Student: Which surface does this minibinder cover? Its target is a general secretion pathway GspH domain-containing protein from Oceanospirillaceae.

Target: MSLVVMGILFTGGYTALRNYTPNEDVRLMAHQLQSSLLMTRSEAVKRNEDVFMIPSTEGYTGGWAISSNENRSFEDCIDSSPEDDCLYVFQNDRPVKLSGLSGDVKYNRQGRIPLTTSDIEIVICDKDESSYVTKRTIQVSSNGFPKIISEGNCEP

Starting binder: SDDEEIEKFVEVFEQVFPDFKEDHPEEMKKEKEELKEFIKEKGGKNRRRRFQAFFEFIVQFLKENPDQ

A model of the two together, with the target as the first chain:
């Protein structure tokens, strides 16, 4: 069993309680968001239907749900029993701020995002926007693949 | 099927970490097998719990591999 699996089995709750540096929080959140977008895309392709990433009422900073039903809210998915159409709910407890996007992300059955103007851009920084923290930006074009761009620093 | 659903998580893991696959191919092979087993054990047949297990695995993988 690898160190990764051993760590998860013994530190699942422990890891959740452990403090991370602001740079680690931002890096982890960037991969959480990228992986969530890729899973949303993968579900849309596999199910041959639209699948949505739906932000919390506090925007993406508060977290998101993955649902095949565009009419579900983030809160619906938190409160739902295991329903087919609320596939996942992520509630953010890291001190990070996500900005640049306020609406749902829709993946169609081709794994594409129907965009009308420009790419989706989500900027991730620590809550305090500290100048020593590396800014991470998730950029998604209409082809649906989310890229992490690790350039610049978080600044007020 | 169960196996096809779990393979989906493995495919996404590989897409997220292409540099790890290129630089550490034998370790990537090991991580993919461990991911499958972890999702089966932690998530059972519940899709939401499988997603949770998948993301827990990624968080720990990132902690163990800070250059990713």
């Amino acid at each position: 069993m690898s160190l990764v699996v051993m760590g998860i089995l013994f530190t699942g709750g422990y890891t959740a309680l452990r403090n991370y540096t602001p740079n680690e929080d931002v890096r982890l959140m960037a991969h959480q968001l990228q992986s969530s977008l890729l899973m949303t895309r993968s579900e849309a392709v596999k199910r041959n239907e639209d699948v949505f990433m739906i932000p919390s009422t506090e925007g993406y900073t508060g977290g998101w749900a993955i649902s095949s039903n565009e009419n579900r809210s983030f809160e619906d998915c938190i409160d739902s029993s295991p329903e087919d159409d609320c596939l996942y709910v992520f509630q953010n407890d890291r001190p990070v701020k996500l900005s640049g996007l306020s609406g749902d992300v829709k993946y169609n059955r081709q794994g594409r995002i129907p965009l009308t103007t420009s790419d989706i851009e989500i900027v991730i920084c620590d809550k305090d926007e500290s100048s020593y923290v590396t800014k991470r930006t998730i950029q998604v074009s209409s082809n649906g693949f989310p890229k992490i761009i690790s350039e610049g620093n978080c600044e007020p | 099927s169960d196996d096809e659903e779990i393979e989906k998580f493995v495919e996404v893991f590989e897409q997220v970490f292409p540099d790890f696959k290129e630089d550490h191919p034998e370790e990537m092979k090991k991580e993919k097998e461990e991911l499958k087993e972890f999702i089966k054990e932690k998530g059972g047949k519940n899709r939401r719990r499988r997603f949770q297990a998948f993301f827990e695995f990624i968080v720990q993988f990132l902690k163990e591999n800070p250059d990713q």

Tutor: Mainly a helical face running from R27 to R47, plus the strand carrying L87 and Y88. The binder lays its first and fourth helices against them. All structures and outcomes here come from computational prediction, not measurement.

Student: The first candidate is P18E, at a proline in binder helix 2 with no stable target contact. What happens?

Tutor: It is predicted to bind better and becomes the current lead. E18 makes no lasting contact either, so the cause is unclear. Elsewhere, binder F9 gains target Y88, while binder F51 and F54 leave target M39.

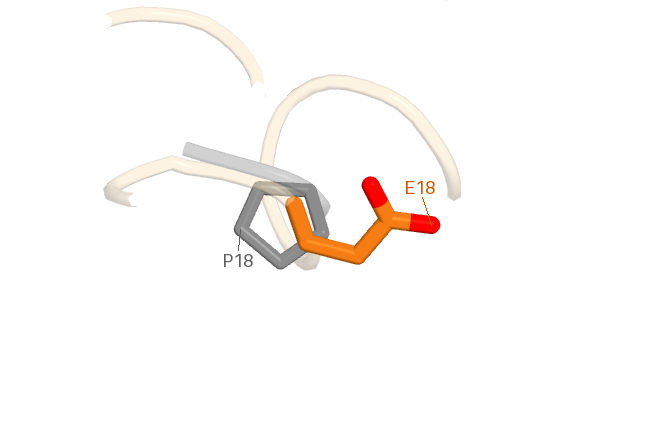
P18E, with no target residue near enough to draw; close-ups show old side chains gray, new ones orange and target residues blue. Each close-up shows one of several predicted models, with close polar atoms joined by dashes; the description keeps to bonds found in a majority of the models.

Student: What about E4Q with L62V? Binder E4 grazes target K46, while L62, in helix 4, rests against target R27, L28 and H31.

Tutor: The pair is predicted to be neutral, so the lead stands. Q4 has no regular partner. V62 retains a backbone hydrogen bond to target R27 and packing against L28 and H31, suggesting that a smaller aliphatic group suffices.

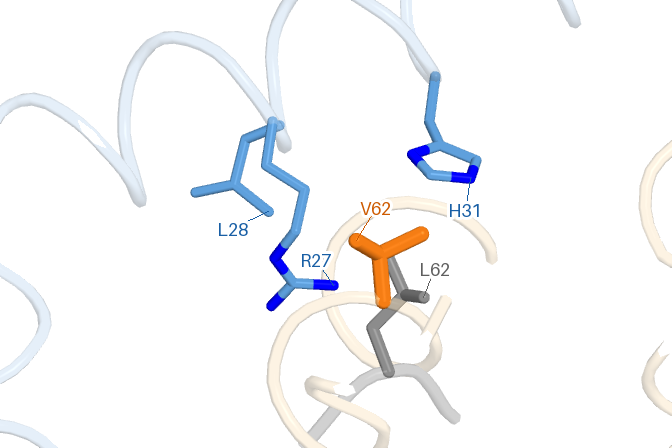
L62V beside target R27, L28 and H31.

Student: And F17V with F55L? Binder F17, in a loop, touches target H31, and F55, in helix 4, meets target Q32 and F90.

Tutor: This candidate is predicted to bind far worse and cannot be placed reliably. Shrinking both aromatics may remove too much packing, but neither can be blamed individually.

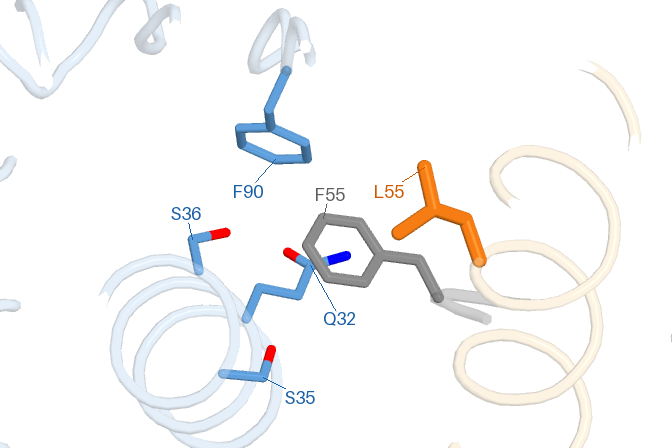
F55L overlaid on the lead's pose, with target Q32, S35, S36 and F90.

Student: How about V12L with F51M? Binder V12, in helix 1, sits against target S35, L38 and M39, and F51, in helix 4, against target Y88 and V89.

Tutor: Predicted binding is about the same, though the binder shifts. L12 keeps target L38 and M39, and M51 meets target M39, L87 and Y88. Both remain hydrophobic, which probably suits this patch.

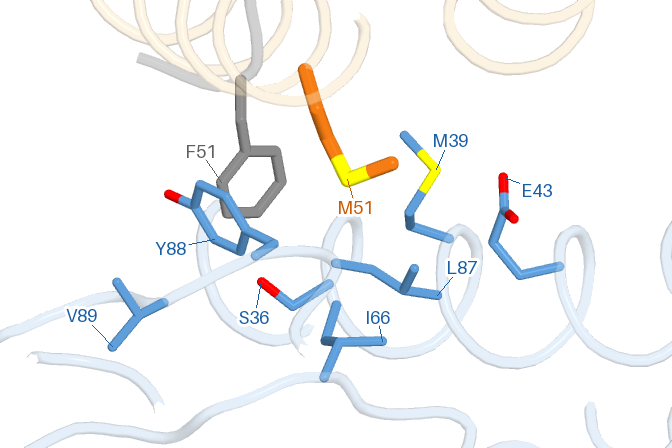
F51M near target M39, L87, Y88 and V89.

Student: What if that same valine shrinks, in V12A with E5D? Binder E5 only brushes target Y88.

Tutor: That is computed to be strongly unfavorable. The binder moves, and A12 scarcely reaches target L38 and M39. D5 forms a salt bridge with target K46 but approaches negatively charged E43. Lost packing, repulsion or both may be responsible.

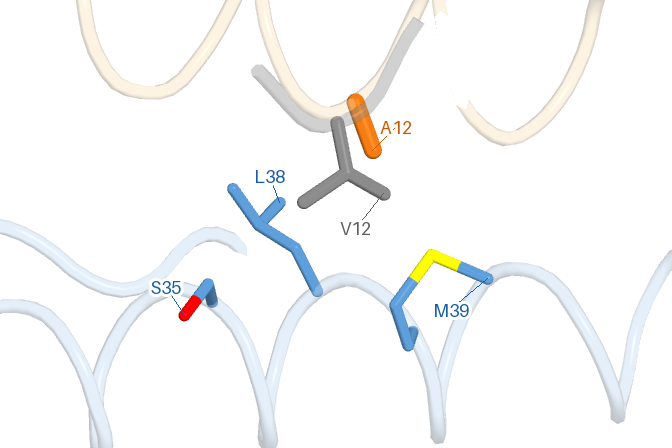
V12A facing target S35, L38 and M39.

Student: Next is F9I with L62W. Binder F9, in helix 1, touches target M39 and Y88, and L62 covers the target patch around L28.

Tutor: Together they are predicted to diminish binding greatly, leaving no trustworthy arrangement. Tryptophan may be too bulky for that patch, though this pair alone cannot show it.

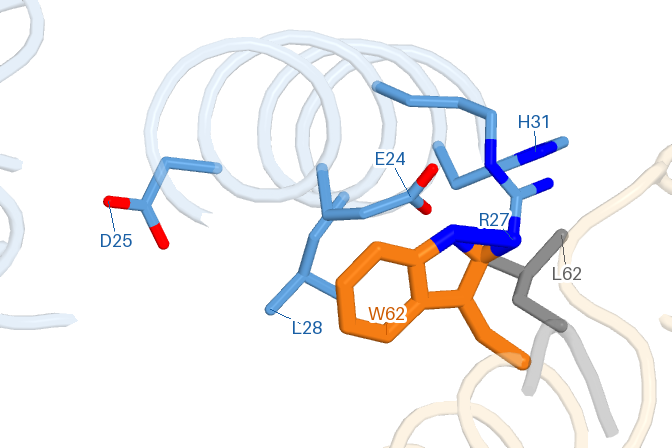
L62W near target E24, R27, L28 and H31.

Student: And E5Q with V12I, changing the light touch on target Y88 and the packing around target L38?

Tutor: They are expected to hurt considerably. Q5 skims target E43 and K46, I12 keeps target L38 and M39, and binder K8 loses its salt bridge to target E43. These modest changes don't readily explain so large a drop.

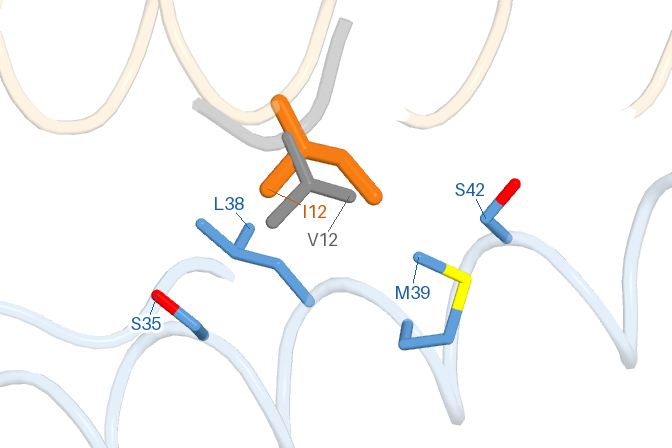
V12I with target S35, L38, M39 and S42.

Student: What do F9N and L62N do, replacing the side chains against target M39 and Y88, and target R27, L28 and H31?

Tutor: They are predicted to be highly deleterious, and the binder's placement becomes uncertain. Short, polar asparagines probably cover these hydrophobic surfaces poorly, although their separate effects are unknown.

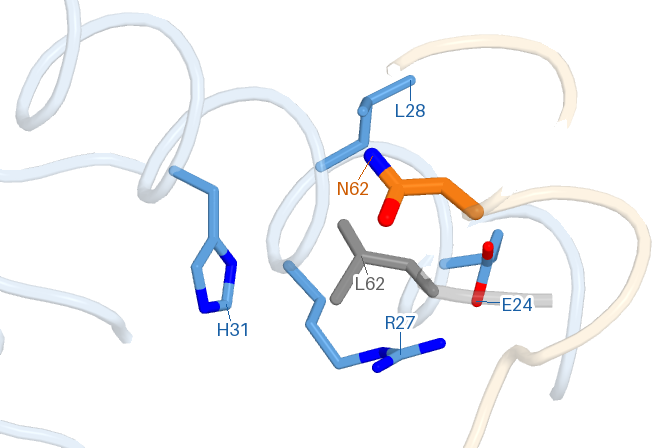
L62N overlaid on the lead's pose, with target E24, R27, L28 and H31.

Student: And L62K alone, at that same contact around target L28?

Tutor: It is predicted to bind far worse, with no dependable pose. Here position 62 is isolated. Lysine brings positive charge near target R27 and removes a branched hydrophobic group, either of which could be costly.

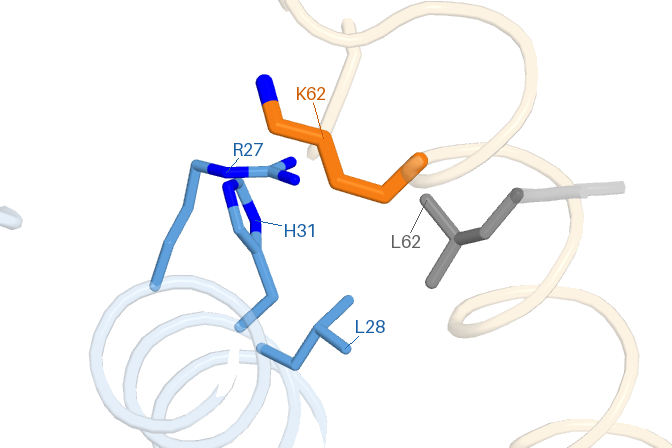
L62K beside target R27, L28 and H31.

Student: How does R47W with Q68D fare? Binder R47 lies against target L87 and Y88, near the target's own R47. The binder's terminal Q68 grazes target R27 and H31.

Tutor: The pair is computed to be very unfavorable, and no reliable contacts emerge. Tryptophan's bulk or the added terminal charge might interfere, but the cause is unresolved.

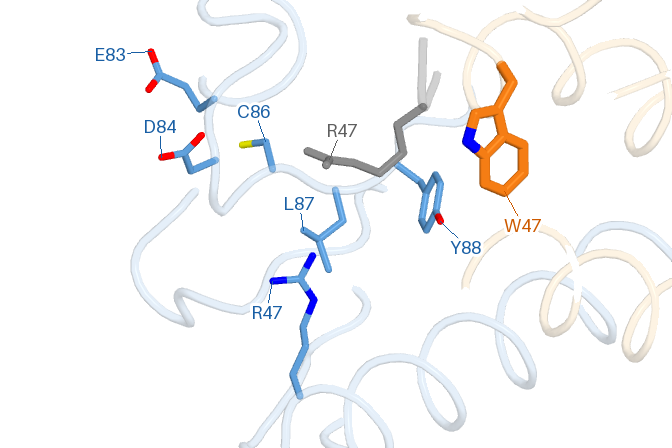
Binder R47W overlaid on the lead's pose, near target R47, L87 and Y88.

Student: What about F17A with P66H? Both lie in binder loops, F17 against target H31 and P66 just reaching target R27.

Tutor: They are expected to hurt badly. The binder shifts, A17 loses target H31, and H66 only brushes target E24 and R27. Removing the ring may undermine the loop's packing, while replacing proline may loosen the backbone.

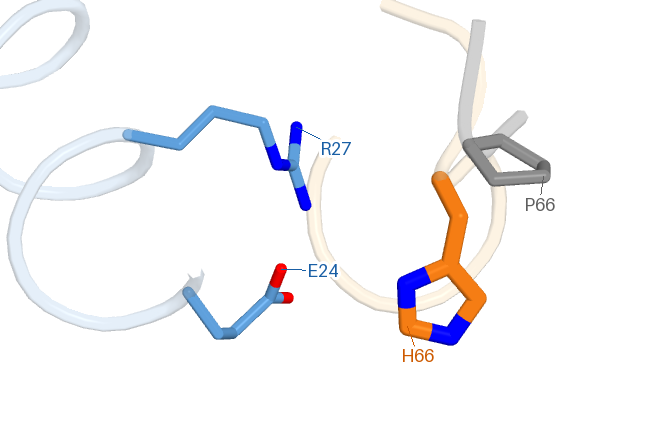
P66H near target E24 and R27.

Student: What does F9I do alone, where the ring meets target M39 and Y88?

Tutor: It is predicted to be neutral. I9 keeps target M39 but loses Y88, so the ring seems dispensable. The earlier drop with L62W therefore points to the tryptophan, or to the combination.

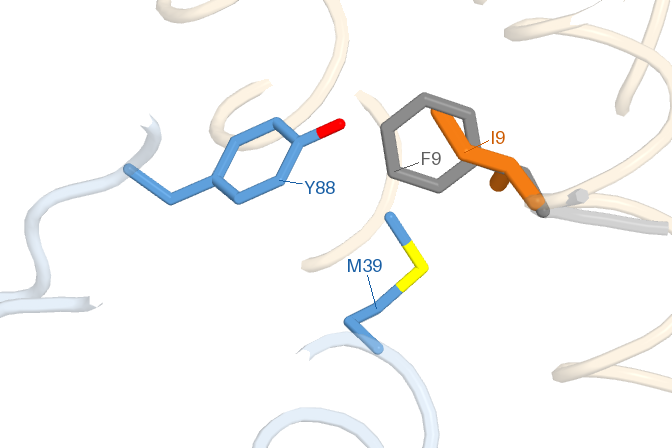
F9I with target M39 and Y88.

Student: And R48K? Binder R48, in helix 4, hydrogen-bonds to the backbone of target C77 and C86 and leans on V89.

Tutor: Binding is expected to stay much the same. K48 keeps the bond to target C77 and rests against C86 and V89. Another long, positive hydrogen-bond donor apparently serves.

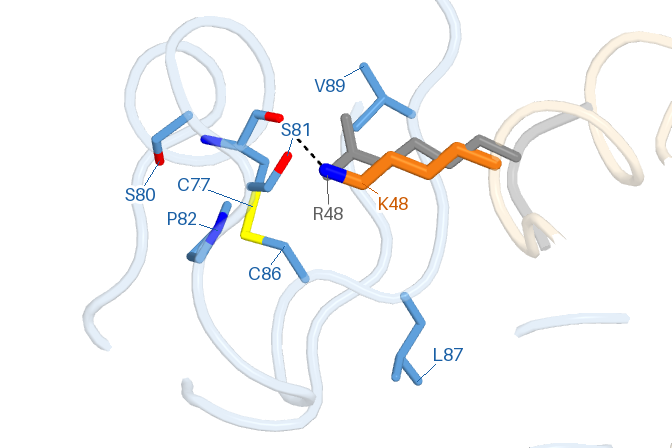
R48K near target C77, C86 and V89.

Student: What about V12I by itself, against target S35, L38 and M39?

Tutor: It is computed to be neutral. I12 preserves those contacts, so the site seems to accept a slightly larger aliphatic group. That implicates E5Q, or the pairing, in the earlier loss.

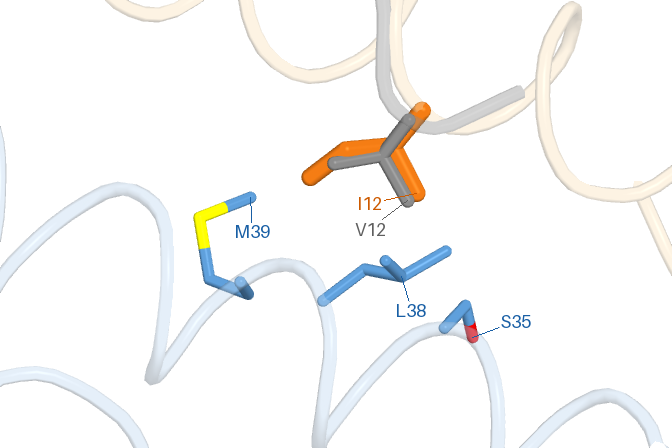
V12I facing target S35, L38 and M39.

Student: And E4D with K8D, in helix 1? Binder E4 lightly touches target K46, and K8 forms a salt bridge with target E43.

Tutor: They are predicted to leave binding about level. D4 has no stable contact, while D8 sits near target E43's like charge but pairs with K46. Binder R47 also pairs with target E43, so the new salt bridges may offset the lost one.

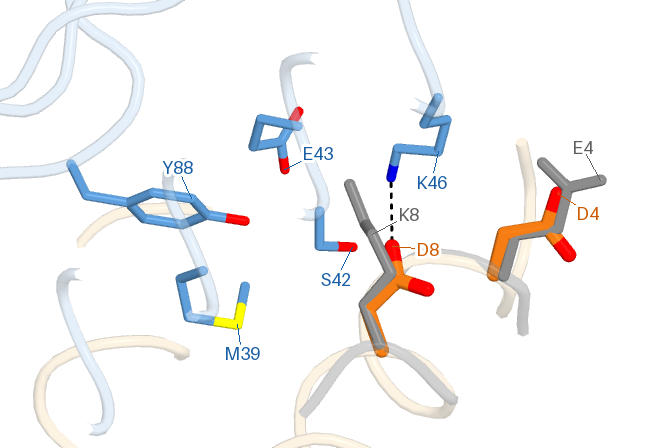
K8D and E4D with target M39, S42, E43 and K46.

Student: How about F17L, at the loop contact with target H31?

Tutor: It is predicted to be neutral, even though L17 no longer holds target H31. That contact appears optional. Leucine might support the loop better than valine or alanine, but those came with other substitutions.

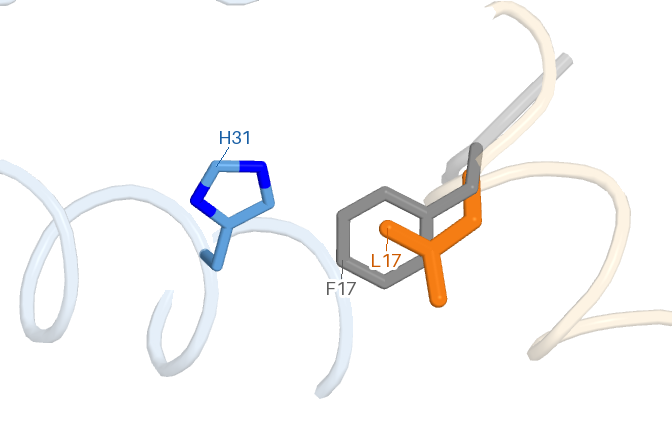
F17L beside target H31.

Student: What about K8Q with F55Q? The current lead still carries only P18E, with binder K8 paired to target E43 and F55 against target Q32 and F90.

Tutor: This candidate is predicted to bind better and becomes the current lead. Q8 hydrogen-bonds to target S42 and E43 and lies against M39 and S42. Q55 keeps the packing with target Q32 and F90 while hydrogen-bonding to Q32 and S35. Glutamine plausibly suits these partly polar sites by both packing and bonding, though neither substitution can take sole credit.

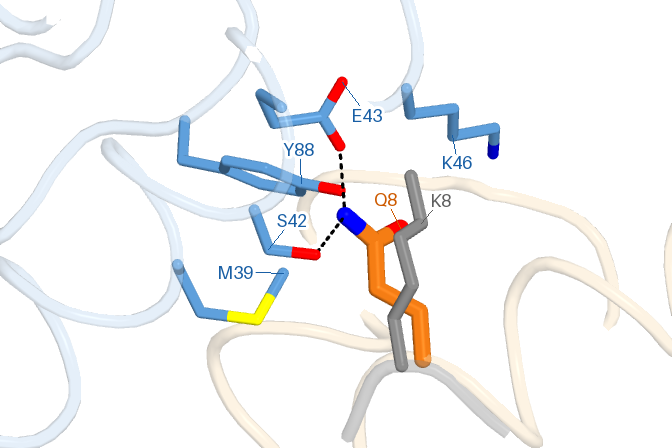
K8Q near target M39, S42, E43 and K46.

Student: Which design is best overall?

Tutor: The one carrying P18E, K8Q and F55Q, which is predicted to bind far better than the start, with a confidently modelled interface.

Final binder: SDDEEIEQFVEVFEQVFEDFKEDHPEEMKKEKEELKEFIKEKGGKNRRRRFQAFQEFIVQFLKENPDQ

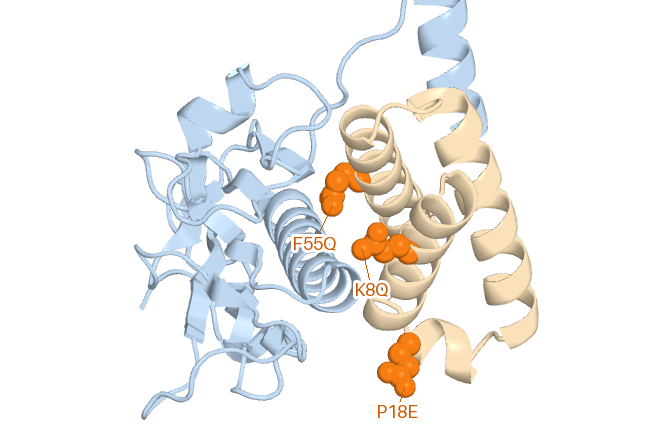
The final complex, with the target pale blue, the binder pale orange and the side chains changed by K8Q, P18E and F55Q as orange spheres.

Student: So what does this target want from a binder?

Tutor: The predictions favor hydrophobic side chains at binder positions 9, 12 and 51, covering target L38, M39 and Y88, with some freedom of shape. They favor leucine or valine at 62, against target L28 and H31, and accept arginine or lysine at 48 to reach the target backbone. Along the target helix, they prefer glutamines together at binder 8 and 55, and away from the interface, glutamate over proline at 18.

They argue most directly against lysine at 62. Tryptophan or asparagine there, asparagine at 9, alanine at 12 and E5Q also warrant caution, as do F17V with F55L, F17A with P66H and R47W with Q68D, although all that evidence comes from paired substitutions.